The target is RNA 2',3'-cyclic phosphodiesterase from Betaproteobacteria.

Target sequence: MSSTTSTSPVATARLFIGLWPDDEVRAALLAHREDWRWPPSAVWMAPQRLHMTMHFLGMVPRDRVPLLRQALKLAVVPFDLSLDHGEVWHGGVAVLRPSEVPAALNALHDRLARALELIEQPTVRPELKPHLTLARHAQGALPPKRSAKIHWRVARYALVESIQQPPSRYEVLQEYG

Starting minibinder sequence: MDEYTRRRIERFINLLKDYFEHYQEDVDDKELEKEFKKLLKKLKKMKDLEEVKKEAYKFRDEYMGYQ

Computed backbone of the complex, before any changes:
């Protein structure tokens, strides 16, 4: 049995559910990120890693993935999200957040939580603090004074594996929407 | 404390560890790691899942910046 990313003899995967920008939103995020003042230490998130986490599931046995894929298949009602507030969190994580959290985002988060509960899949609770990480190791970074106006029509979400083996990477196991 | 409650507390503590490890890949804060280990020792002595969650979320809100 292979154990490259798991413990022997049971393979596990570190999983999360996230929202992923399309190409236009991603381009706007990348352009906005150029307007920040960054310290030399800052490490920008790769463009394809820009996302907003809904639920973190932790280490899950791989044989539960088929159950998760079925349970997480929810009807997606598209909604609008505006990322407009930049800040730097503890430990140097530079983020964008919505000043106003859409009710539909909270509803999606809650519906996913209920689906996970029905199959007894633990998640870190409580509430989503919606954010998108722009960079790490960014202590001292300053967002531009003018607020970002990143408009994101959210229409899909994904079940994603966070690969721990360096270089770390995300692999989409299932997309919905 | 019954076995059901004990198992749920253990499962939550394990999830919290996974979450912290994931967080530390972004942060790598050794002093925070020491405080987290103190939290874990406290949580392992507790008998009520809702109180365990309350302490864990208090720690997250005070120390980790992810809310």
């Amino acid at each position: 049995m292979s154990s490259t990313t798991s413990t022997s003899p049971v393979a596990t995967a570190r999983l999360f559910i996230g929202l992923w920008p399309d190409d236009e939103v991603r381009a706007a995020l990348l352009a906005h990120r150029e307007d920040w003042r960054w310290p030399p230490s800052a490490v920008w998130m790769a463009p394809q890693r820009l996302h907003m986490t809904m639920h973190f599931l932790g280490m899950v046995p791989r044989d539960r993935v088929p159950l998760l894929r079925q349970a997480l298949k929810l009807a997606v009602v598209p909604f609008d999200l505006s990322l407009d507030h930049g800040e730097v969190w503890h430990g140097g994580v530079a983020v964008l957040r919505p000043s106003e959290v859409p009710a539909a985002l909270n509803a999606l988060h809650d519906r996913l939580a209920r689906a996970l509960e029905l199959i007894e899949q633990p998640t870190v609770r409580p509430e989503l603090k919606p954010h998108l990480t722009l960079a790490r190791h960014a202590q001292g970074a300053l967002p531009p004074k003018r607020s970002a106006k990143i408009h994101w029509r959210v229409a899909r979400y994904a079940l994603v594996e966070s690969i721990q083996q360096p270089p770390s990477r995300y692999e989409v196991l299932q997309e919905y929407g | 404390m019954d076995e059901y409650t004990r198992r749920r507390i253990e499962r939550f503590i394990n999830l919290l560890k996974d979450y912290f490890e994931h967080y530390q890949e972004d942060v790598d804060d050794k002093e925070l790691e020491k405080e987290f280990k103190k939290l874990l020792k406290k949580l392992k002595k507790m008998k009520d899942l809702e109180e365990v969650k309350k302490e864990a979320y208090k720690f997250r809100d005070e120390y980790m910046g992810y809310q």

Nothing here is measured in the lab; all structures and binding effects are computational predictions.

Q: What do the binder swaps D18W and H22I do to binding?

A: They are predicted to weaken it greatly. In the binder's first helix, D18 lies against target F56, G58 and M59 and hydrogen bonds to the M59 backbone, while binder H22 meets target R14 and F56. The variant cannot be placed reliably. Tryptophan may be too bulky for the aspartate's spot, though either swap could be responsible. The starting design remains the parent, the best so far, on which the next step builds.

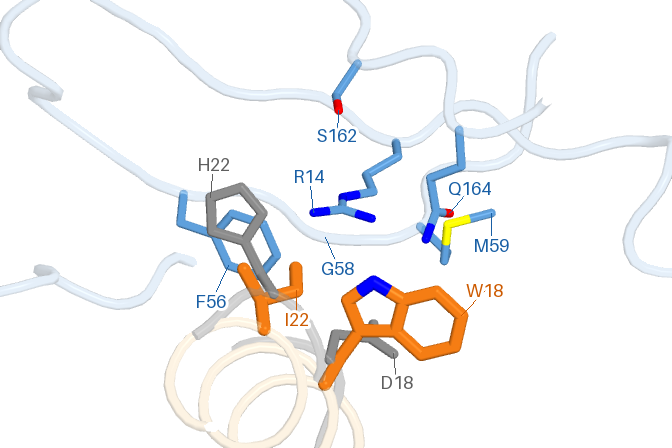
D18W and H22I near target R14, F56, G58 and M59, with old side chains gray, new ones orange and target residues blue. These views use one predicted model apiece and draw its polar contacts as dashes; the text goes by what most predictions agree on, which may be fewer bonds.

Q: Is the R11A, H22E variant predicted to strengthen or weaken binding?

A: It is predicted to strengthen it, and becomes the parent. In the first helix, A11 gives up the arginine's contact with target P122, while E22 keeps the histidine's neighbours, target R14 and F56. A negative charge may suit the space beside R14, but neither swap is tested alone.

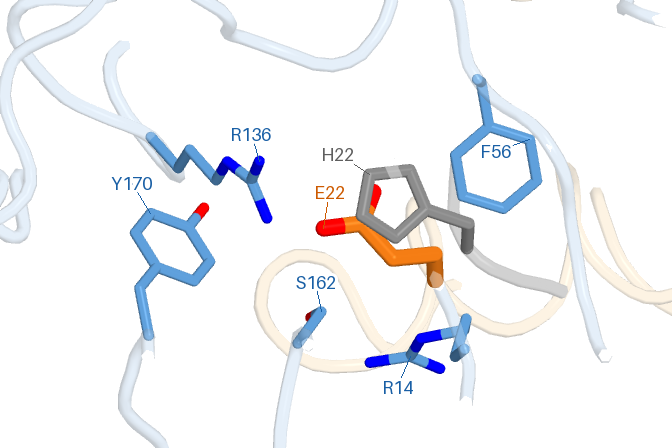
H22E beside target R14 and F56.

Q: L15Y: keep or toss, binding-wise?

A: Toss; predicted binding worsens. Binder L15, in the first helix, nestles among target F56, L57, P122, T123 and V124. Tyrosine retains only F56 and V124, and several contacts elsewhere rearrange. Its long, flat side chain probably fits this largely nonpolar patch less well than branched leucine.

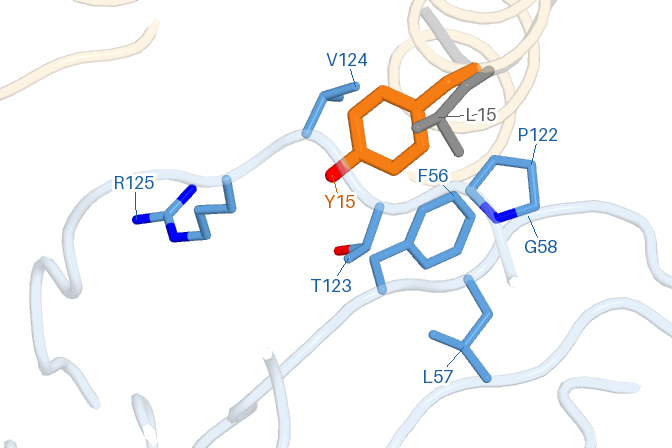
L15Y among target F56, L57, P122, T123 and V124.

Q: Do D26E and G65P compromise recognition of the target?

A: Yes, modelled recognition suffers, so both are dropped. Binder D26, in the first helix, forms salt bridges with target R49 and R136 and a backbone hydrogen bond to H137; the longer glutamate merely rests against R136. In the binder's closing loop, P65 presses on target H90, which glycine only grazes. Either the lost bonds or proline's rigidity could account for the decline.

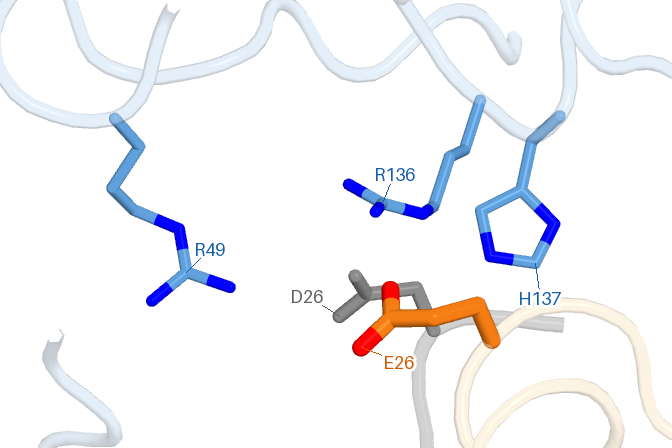
D26E near target R49, R136 and H137.

Q: What do E25R and D61Y do to binding?

A: Nothing notable; predicted binding holds steady, and the parent stays. First-helix E25 pairs with target R14 and hydrogen bonds to Q164. Arginine instead brings positive charge near target R14 and R49, but bonds to S162 and S168. In the third helix, D61Y removes a salt bridge to target R125. New bridges from binder E21 and E22 to target R14 may help offset these costs.

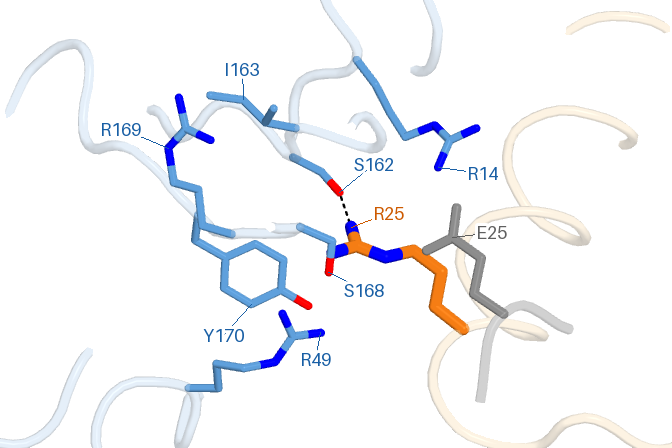
E25R near target R14, R49, S162 and S168.

Q: Is the D18E, V27S variant expected to bind more strongly or more weakly?

A: Far more weakly, by prediction, so it is discarded. No dependable bound arrangement emerges. In the parent, first-helix V27 only brushes target G91 and H137, whereas D18 bonds to the backbone of target M59. Glutamate's extra carbon may spoil that geometry, though V27S could contribute.

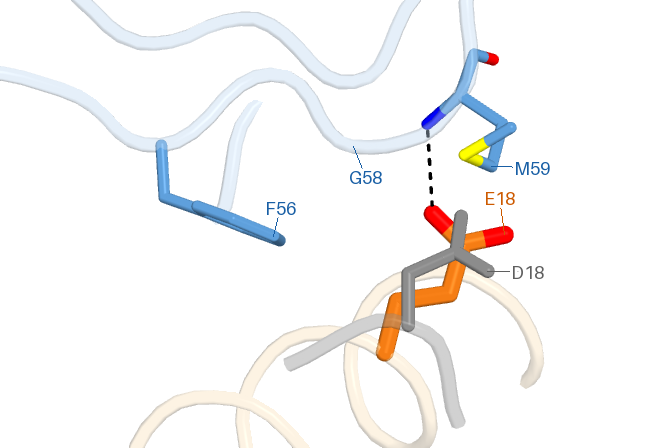
D18E beside target F56, G58 and M59.

Q: D26L: keep or toss?

A: Keep; computed binding improves, making this the parent. Leucine gives up the salt bridges to target R49 and R136 and the bond to H137, but still leans on R136. Binder V27 settles onto target G91, and binder Y23 leaves target V93. The unfavourable D26E, G65P step shows the same shifts, so they alone don't explain the gain. Perhaps leucine is easier to bury here than an acid, which must shed bound water.

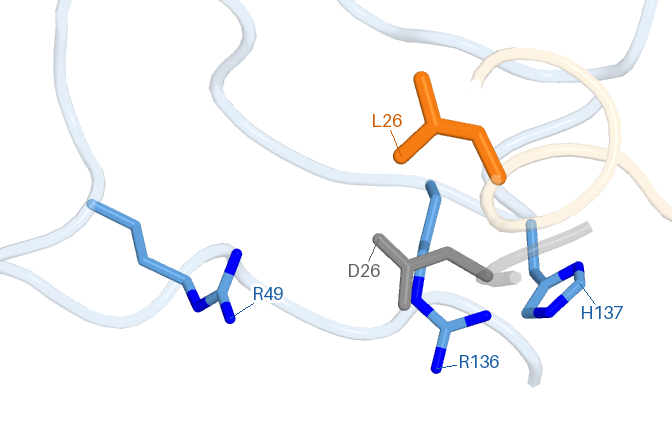
D26L near target R49, R136 and H137.

Q: Do E21V and G65A compromise recognition?

A: No, predicted recognition is essentially unaffected, and neither is carried forward. First-helix E21 skims target Q164, and valine is similarly peripheral to Q164 and R14. In the binder's loop, alanine's methyl group makes firmer contact with target W89, with no net benefit from the pair.

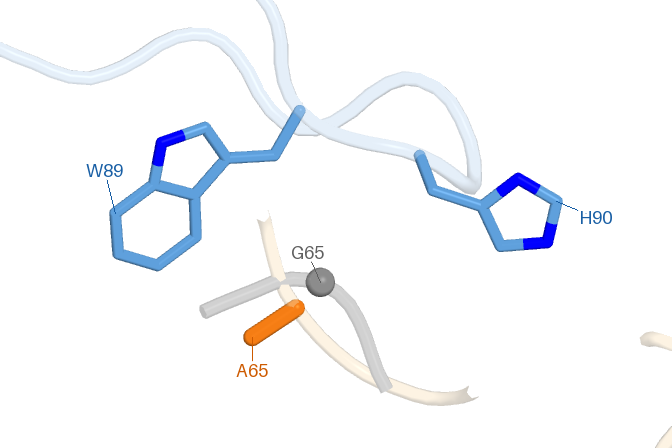
G65A beside target W89 and H90.

Q: What do Y19D and E22Y do to binding?

A: Predicted binding hardly moves, so the parent stands. In the first helix, D19 still meets target F56 and V124, as tyrosine does. Binder Y22 stays against target R14 and F56, trading the parent's R14 salt bridge for a hydrogen bond to target Y170. Binder R60 and D61 also gain contacts with target V124 and R125, respectively. Gains and losses may cancel.

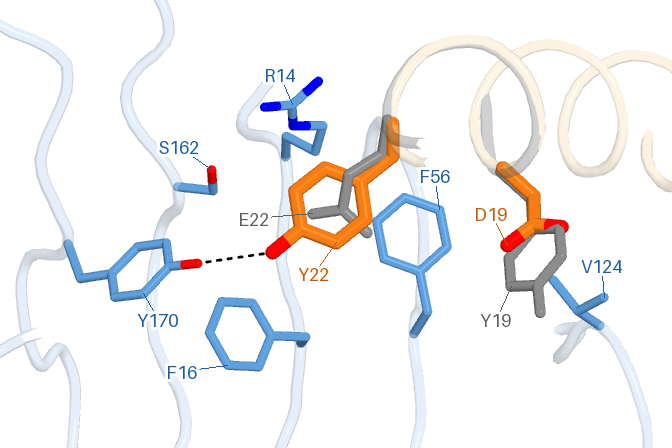
E22Y and Y19D near target R14, F56, V124 and Y170.

Q: Is the Y4H variant predicted to strengthen or weaken binding?

A: Neither; predicted binding stays about the same, and Y4 is retained. Early in the binder's first helix, it just reaches target E120, while histidine finds no lasting partner. There seems to be little to lose here.

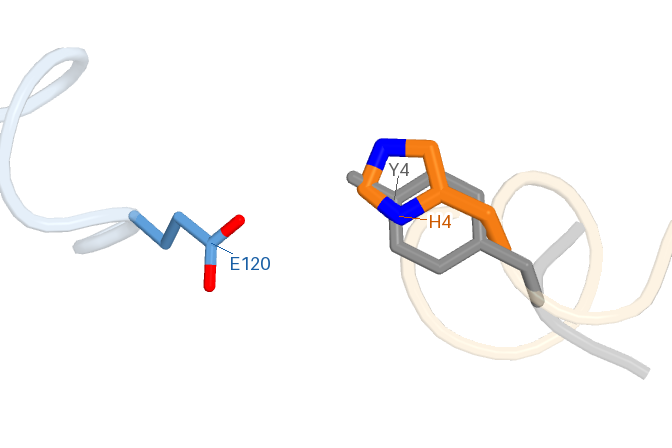
Y4H near target E120.

Q: R60A: keep or toss, as far as binding goes?

A: Either, since computed binding is about level; the parent keeps R60. This third-helix arginine forms a salt bridge with target E127, whereas alanine only grazes target R125. New links from binder D61 to target R125 and binder E21 to target Q164 may compensate.

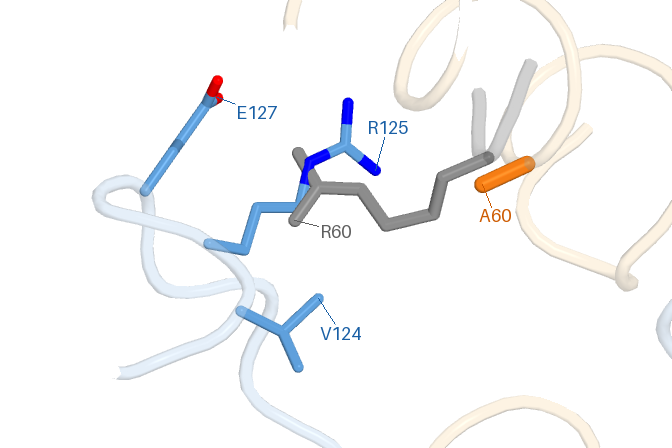
R60A near target V124, R125 and E127.

Q: Does Y57D compromise recognition of the target?

A: No, modelled recognition is much the same, and the parent is unchanged. Third-helix Y57 lies along target R125 and hydrogen bonds to its backbone. The shorter aspartate scarcely reaches target V124 and R125, while binder R60 gains contact with V124. The ring appears dispensable in this setting.

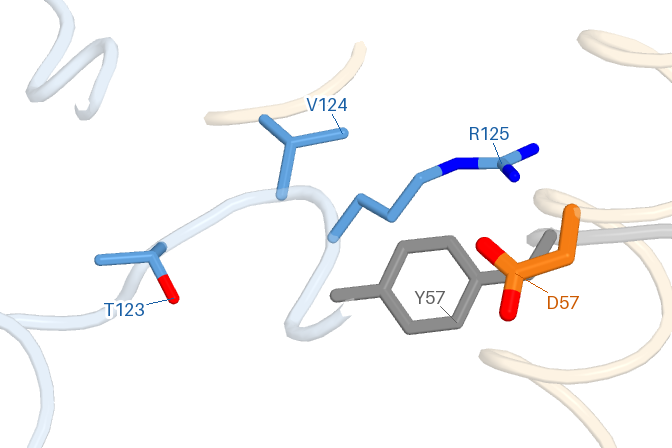
Y57D beside target T123, V124 and R125.

Q: What do L15K and E22Q do to binding?

A: They sharply weaken predicted binding and are rejected. The variant has no convincing placement on the target. Lysine would put a charge where binder L15 meets target F56, L57, P122 and T123, and neutral glutamine cannot keep binder E22's salt bridge to target R14. Burying the lysine is a plausible cause, but the effects are not separated.

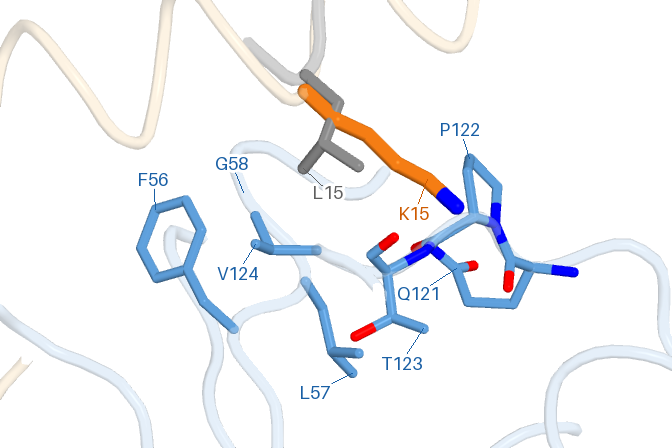
L15K, with the variant laid onto the parent's pose, among target F56, L57, P122 and T123.

Q: Is the F12W, E22F variant predicted to bind more tightly or more loosely?

A: It is predicted to bind more tightly, and takes over as parent. First-helix F12 has no stable target contact, and tryptophan only brushes target P122 and T123. Binder F22 forfeits the salt bridge but stays against target R14 and F56 and also reaches F16. Clustering these aromatic rings may outweigh the lost charge pair, although W12 could contribute.

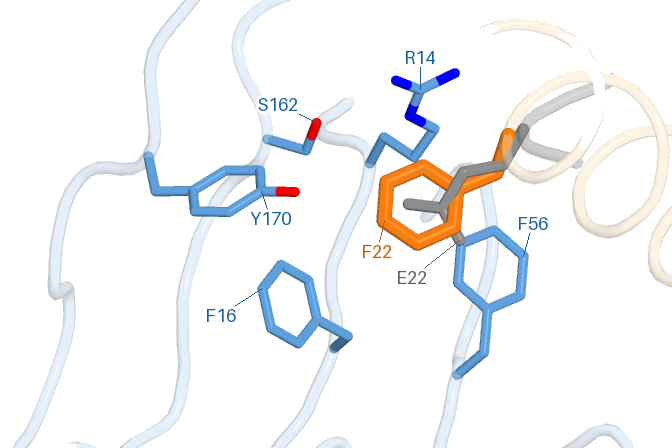
E22F beside target R14, F16 and F56.

Q: F22E with G65P: keep or toss?

A: Toss; expected binding worsens. Returning binder position 22 to glutamate loses target F16 while keeping R14 and F56. In the binder's loop, glycine's faint contacts with target W89, H90 and K129 dwindle to H90 alone. Losing the ring may be the cost, but proline clouds the comparison.

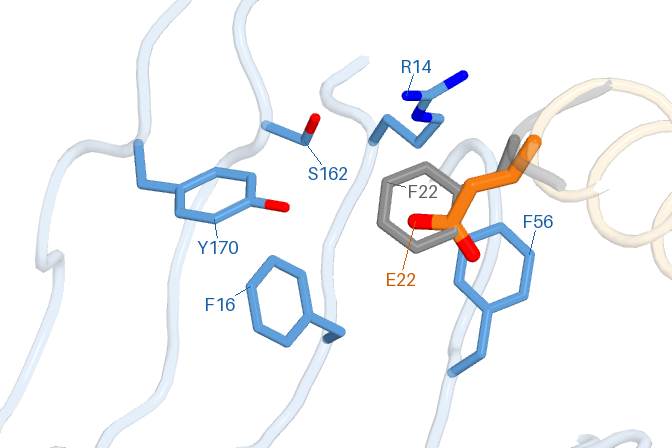
F22E near target R14, F16 and F56.

Q: Do F22E and Y66Q compromise recognition?

A: Yes, predicted recognition is poorer, and the parent stays. Binder E22 again misses target F16, this time while forming the salt bridge to R14. In the binder's loop, Y66 rests on target W89 and K129, whereas glutamine keeps only W89. A decline alongside a different companion swap supports a preference for F22 without proving it.

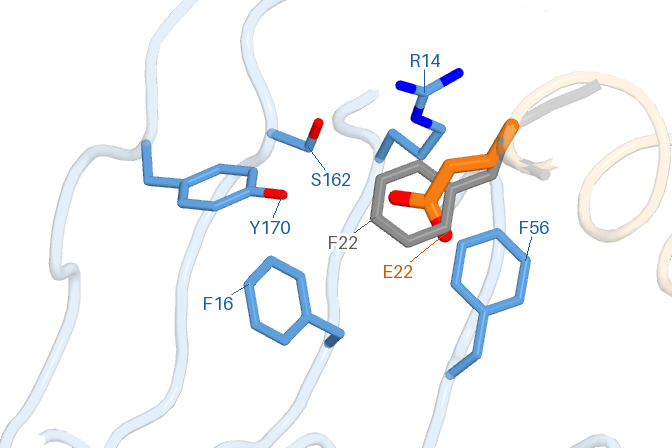
F22E with target R14, F16, F56, S162 and Y170.

Q: What do D18S and E25Y do to binding?

A: They are computed to weaken it severely, so neither is kept. Binder S18 still touches target F56 but loses G58, M59 and the backbone hydrogen bond. Binder Y25 abandons target R14 and Q164 for R136. Binder F22 and L26 also part from target F16 and M45, respectively, suggesting that the helix sits differently without its two acidic anchors.

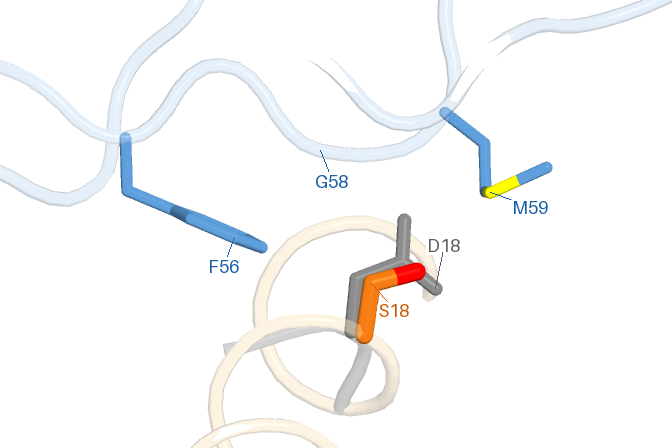
D18S beside target F56, G58 and M59.

Q: Which design comes out best overall?

A: The one carrying R11A, F12W, H22F and D26L, with position 22 changed by way of glutamate. Its predicted binding is far better than the start's, and its interface is modelled with confidence.

Final sequence: MDEYTRRRIEAWINLLKDYFEFYQELVDDKELEKEFKKLLKKLKKMKDLEEVKKEAYKFRDEYMGYQ

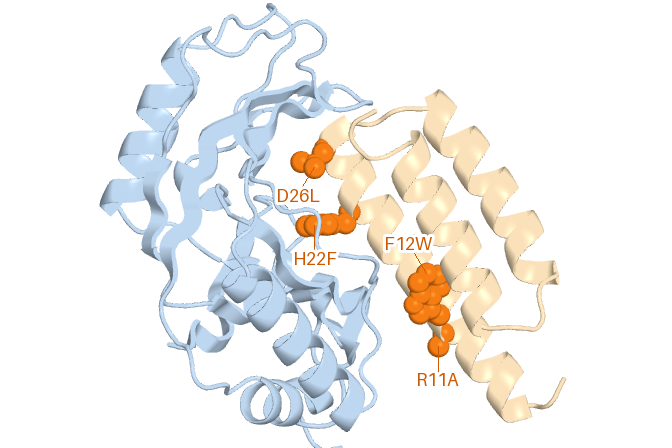
The whole final complex, with the target pale blue, the binder pale orange and side chains that differ from the start as orange spheres.

Q: What does this target want from a binder?

A: The predictions favor a first helix with well-fitted nonpolar side chains: leucine at 15 against target F56, L57 and P122 to V124, phenylalanine at 22 against target R14, F16 and F56, and leucine at 26, which ends up beside target M45. They also favor aspartate at binder position 18, bonded to the backbone of target M59. Every variant replacing it fares far worse, though each carries a second swap.

Binder positions 4, 57 and 60 tolerate the single swaps tried, and individual salt bridges often seem expendable. The predictions argue against tyrosine at 15 and, less certainly because the swaps come in pairs, against lysine at 15, replacing D18, returning F22 to glutamate, or proline at 65.